The target is the signal recognition particle 19 kDa protein from Methanocorpusculaceae.

Target sequence: MAIRFLYPCYFDASLTRSEGRRVAMSLAVSAPNMAMISRAAKVCGVSVLDEERDAHHPAQWYKAGGRIRVEYAGSKEDLLRSVAGKLGGK

Starting minibinder sequence: SMREKVRLGRIAFNNFLEEFNDEVDDMTEGDIDEERRMMLLLLRRRMDALLRNAGGDGRYAPLLDEAREIIRDTIRRFEERVAIWRARQ

All structures and changes in binding described here were computed, and none was measured.

## Variant 1: D22H

With D22H, predicted binding improved greatly. Asp22, on the binder's first helix, had rested against the target's Phe5, and histidine kept that contact while also reaching the target's Ile3. Nearby, binder Glu18 gained a contact with Phe5 and a salt bridge to target Arg69. A largely neutral ring probably suits this hydrophobic strand surface better than a carboxylate does. This variant became the working design.

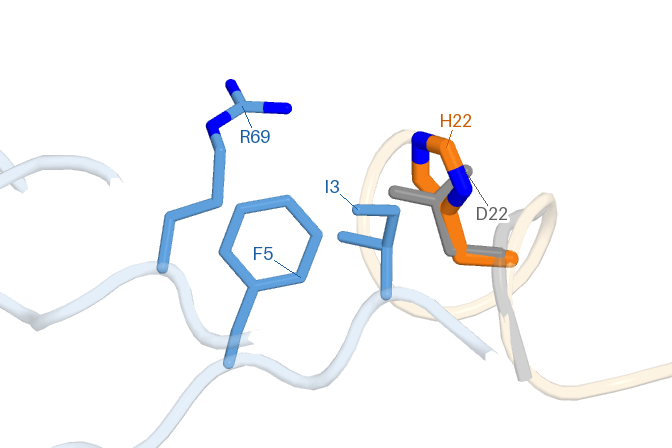
D22H beside target Ile3, Phe5 and Arg69, with the old side chain in gray, the new one in orange and target residues in blue. Dashes in these pictures mark polar contacts in a single prediction; a bond that most other predictions lack is treated as absent in the text.

## Variant 2: N15D

N15D seemed, in the prediction, to hurt binding badly. Asn15, midway along the first helix, lay against target Ala55 and Arg67, hydrogen bonded to the backbone of target His56, and used its own backbone to bond to Arg67. With aspartate, the binder could not be placed reliably. The two side chains are nearly the same shape, so the likely cause was losing the amide's hydrogen bond donor or putting a charge in its place.

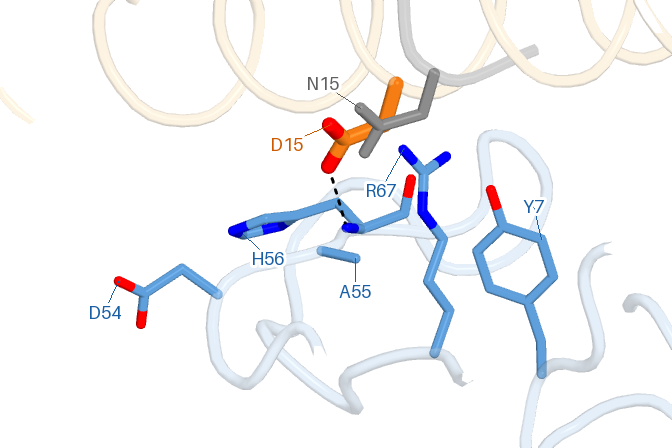
N15D among target Tyr7, Asp54, Ala55, His56 and Arg67.

## Variant 3: N15R

Carrying N15R, the binder was predicted to attach far less firmly. Arginine only grazed target His56, made neither of the asparagine's hydrogen bonds, and came with a shifted pose. Binder Glu19 picked up target Tyr7 and Arg67, but binder Lys5 left target Trp61, and binder Leu8 and Ile11 left His56. The long, charged side chain apparently could not fit where the compact amide had sat.

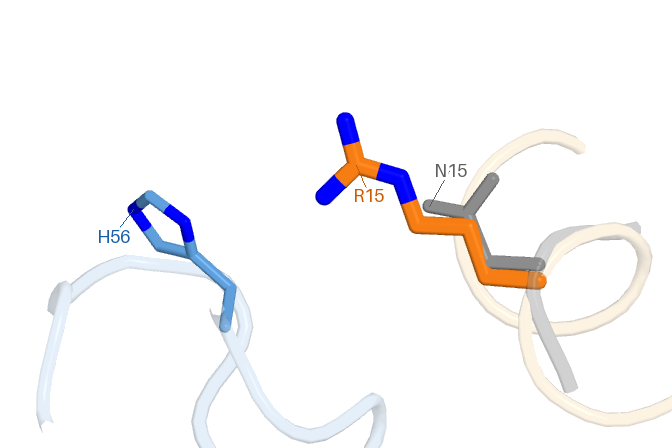
N15R near target His56, with the old binder laid onto the new pose.

## Variant 4: E23W

Given E23W, the model expected greatly diminished binding. Glu23, near the end of the first helix, had lain alongside target Lys76 and formed a salt bridge with it. The tryptophan variant gave no trustworthy pose, plausibly because a bulky, uncharged ring had replaced a charge partner for the lysine.

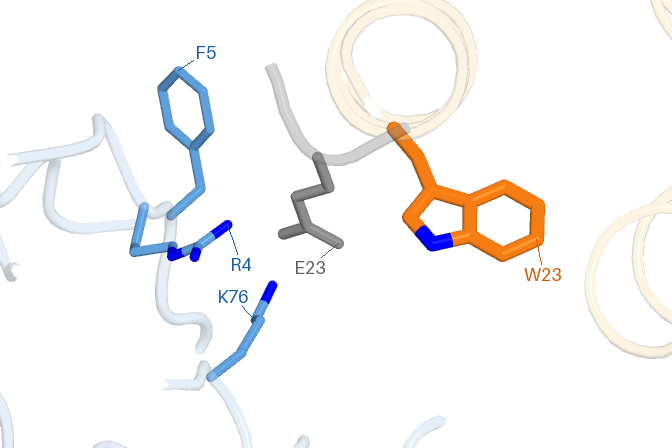
E23W near target Arg4, Phe5 and Lys76, with the variant laid onto the earlier design's pose.

## Variant 5: L42H

Introduced into the binder's second helix, L42H improved the predicted affinity. Like leucine, histidine sat against the target's loop residues Pro58 and Ala59, but it added a hydrogen bond to the backbone of target Ser18. That bond seems to have outweighed the loss of a contact between binder Ala12 and Pro58. L42H joined D22H in the working design.

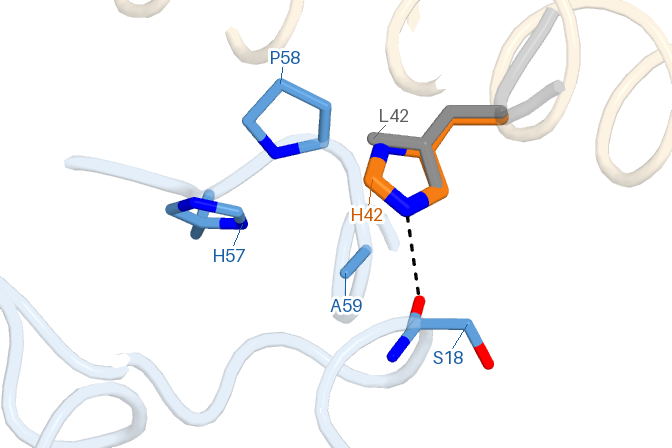
L42H beside target Ser18, His57, Pro58 and Ala59.

## Variant 6: K5D

As for K5D, modelled binding suffered severely. Lys5, early in the first helix, had leaned on target Trp61, and with aspartate no dependable arrangement of the complex emerged. Lysine offers an indole ring a long aliphatic stem and a positive charge, and a short carboxylate is presumably a poor neighbour for it.

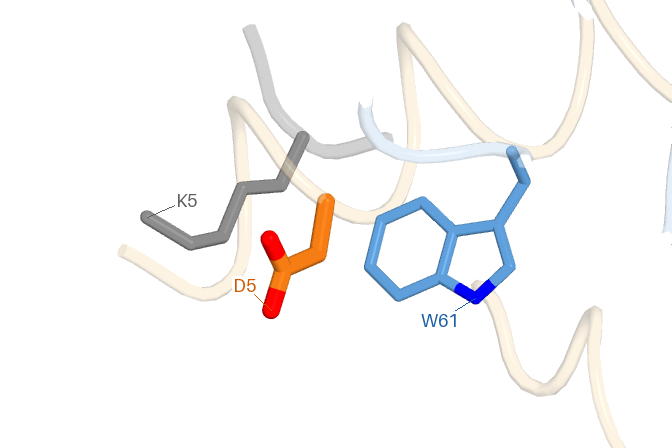
K5D next to target Trp61.

## Variant 7: H42D

H42D appeared to do great harm to computed binding. Aspartate still touched target Pro58 and Ala59, but the hydrogen bond to the target's Ser18 backbone was gone. Leucine had lacked that bond too, at a smaller cost, which suggests an extra penalty for holding a negative charge against this nonpolar patch.

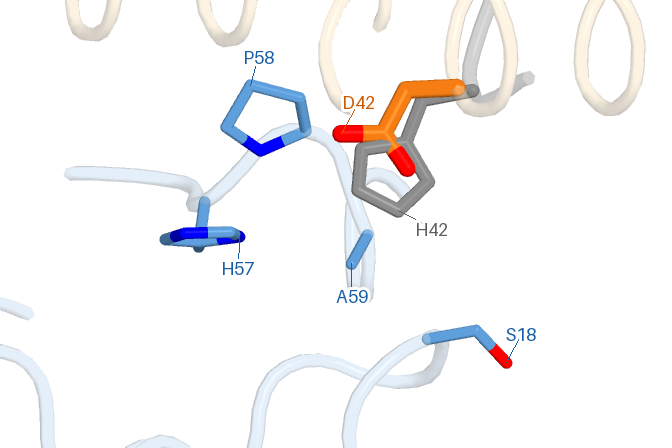
H42D with target Ser18, His57, Pro58 and Ala59.

## Variant 8: E18R

With E18R in its first helix, the binder was expected to hold the target much less firmly. Glu18 had touched target Phe5 and bridged to target Arg67 and Arg69, although it also lay near the like charge of target Glu52. The arginine variant had no credible pose. Reversing the charge probably turned those salt bridges into repulsion, outweighing any relief near Glu52.

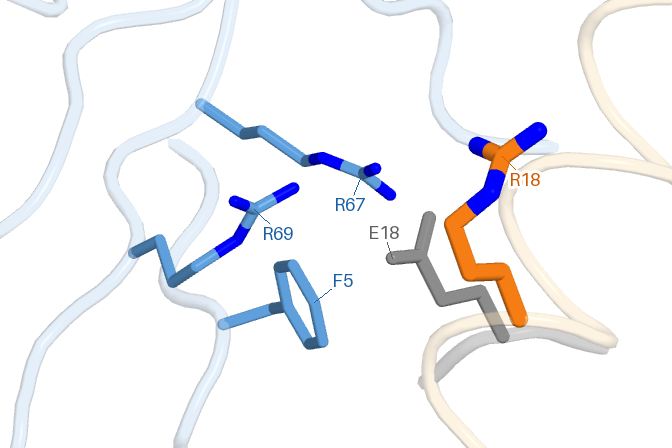
E18R beside target Phe5, Arg67 and Arg69.

## Variant 9: A12L

For A12L, the model anticipated much weaker binding. Ala12 of the first helix was tucked against target His56 and Trp61, and leucine left the binder's placement uncertain. The simplest reading is steric: the helix runs so close to this target loop that there is room for little more than a methyl group.

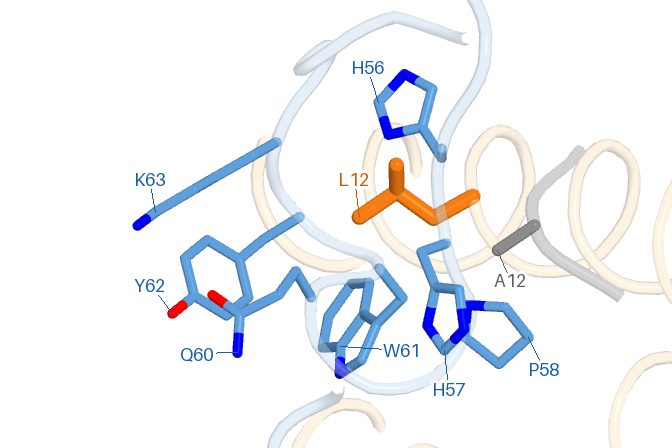
A12L by target His56, His57, Pro58 and Gln60 through Lys63, with the variant laid onto the earlier design's pose.

## Variant 10: E23D

Placed in the binder, E23D gave a better predicted affinity. In the working design, Glu23 formed salt bridges with target Arg22 and Lys76. Aspartate kept Lys76 and exchanged Arg22 for the target's Arg4. Together with the tryptophan result, this suggests that the site needs an acid and that the shorter one fits its geometry better. E23D was carried forward with D22H and L42H.

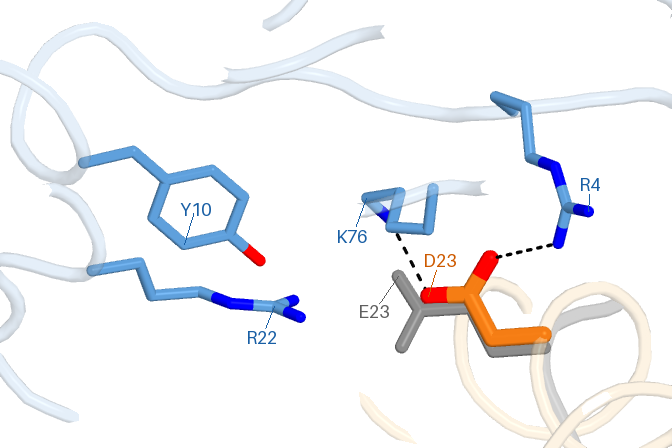
E23D among target Arg4, Tyr10, Arg22 and Lys76.

## Variant 11: L50V

In the case of L50V, predicted binding was essentially unaffected. Leu50, on the second helix, only brushed target Trp61, and valine made no consistent contact with the target. There was apparently little to lose, and the working design kept leucine.

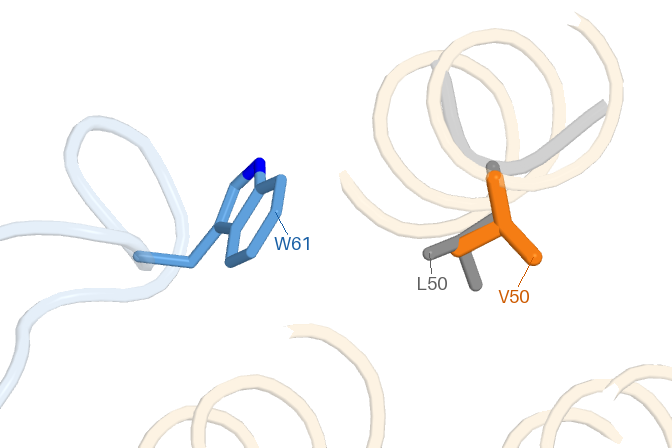
L50V near target Trp61.

## Variant 12: N15D

N15D, now tried alongside binder His42 and Asp23, again seemed very damaging to modelled binding. Asn15 had retained its contact with target Ala55 and its hydrogen bonds to target His56 and Arg67, and aspartate once more left the pose unresolved. The gains elsewhere evidently could not make up for this amide.

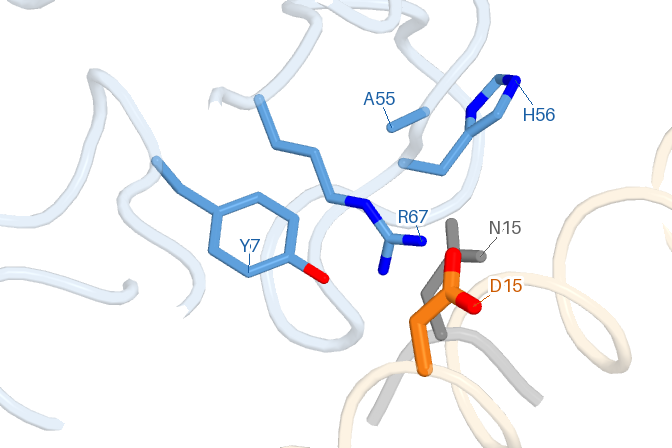
N15D with target Tyr7, Ala55, His56 and Arg67.

## Variant 13: A49W

Bearing A49W, the binder was predicted to attach about as firmly as before. Ala49, on the second helix, was just within reach of target Trp61 and Tyr62, whereas tryptophan settled against Trp61. The contacts do not explain why the closer packing earned nothing, and the mutation was not kept.

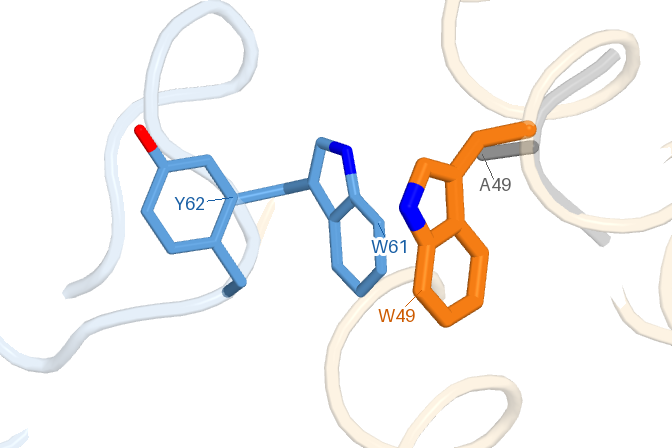
A49W beside target Trp61 and Tyr62.

## Variant 14: H42W

Given H42W, expected binding was roughly unaltered. Tryptophan preserved the hydrogen bond to the target's Ser18 backbone and the contacts with target Pro58 and Ala59. It also reached target His57, while binder Ala12 regained Pro58. Both histidine and tryptophan carry a ring NH, so the shared hydrogen bond may matter more than added surface. His42 stayed.

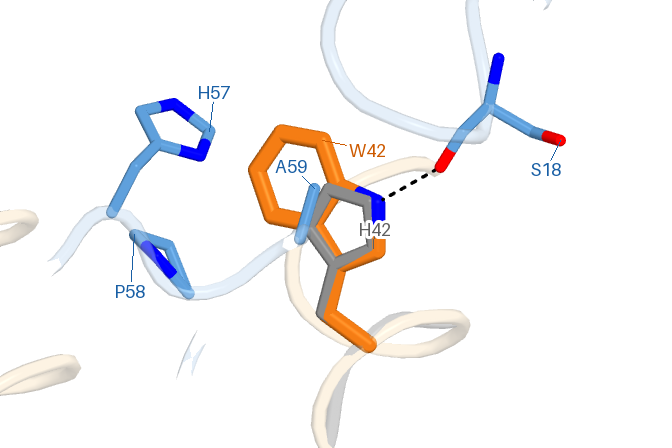
H42W against target Ser18, His57, Pro58 and Ala59.

## Variant 15: A49S

Introduced into the second helix, A49S largely conserved the computed affinity. Of alanine's glancing contacts with target Trp61 and Tyr62, serine kept only the first, and binder Leu8 lost its contact with Trp61. With both a small polar residue and a large aromatic one tolerated, position 49 looked peripheral, and it remained alanine.

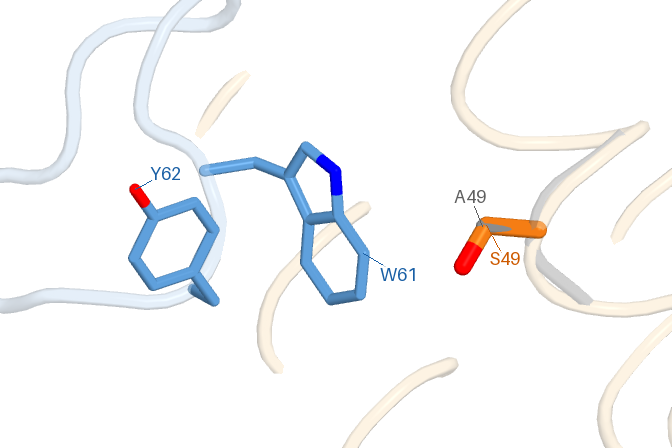
A49S near target Trp61 and Tyr62.

## Variant 16: K5P

With K5P, predicted binding hardly changed. Lys5 had contacted target Trp61 and Tyr62, and proline held on to Trp61 alone. Proline is often tolerated near the start of a helix, and its ring may have stood in for the lysine's stem. A positive charge thus seemed unnecessary here, and aspartate's problem was more likely its negative charge or scant nonpolar surface. Lysine was retained.

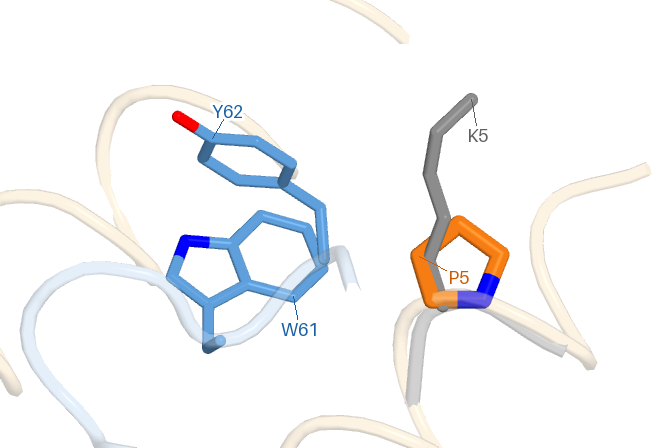
K5P beside target Trp61 and Tyr62.

## The final design and the target's preferences

The best design overall was D22H/E23D/L42H, which had a confidently modelled interface and was predicted to bind far better than the starting sequence.

Final sequence: SMREKVRLGRIAFNNFLEEFNHDVDDMTEGDIDEERRMMLLHLRRRMDALLRNAGGDGRYAPLLDEAREIIRDTIRRFEERVAIWRARQ

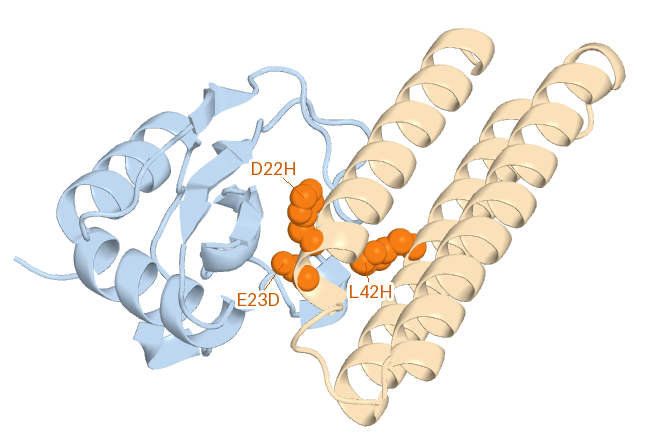
The final complex, with the target in pale blue, the binder in pale orange and the side chains of D22H/E23D/L42H as orange spheres.

The predictions favor a binder whose first helix carries most of the interface. Against the target loop from His56 to Tyr62, they favor some aliphatic surface at binder position 5, from lysine or proline, a small residue at 12 and asparagine at 15. Binder Leu8, Ile11, Phe13 and Phe16 also lined that loop, though they were never varied. Further along, the preference is for glutamate at 18 facing target Arg67 and Arg69, histidine at 22 over target Ile3 and Phe5, and an acid at 23, preferably aspartate, for target Arg4 and Lys76.

On the second helix, the predictions favor a ring at position 42 that can hydrogen bond to the target's Ser18 backbone while covering its Pro58 and Ala59. Binder positions 49 and 50 appear permissive. The changes to avoid are aspartate at 5, 15 or 42, arginine at 15 or 18, and bulky side chains at 12 or 23.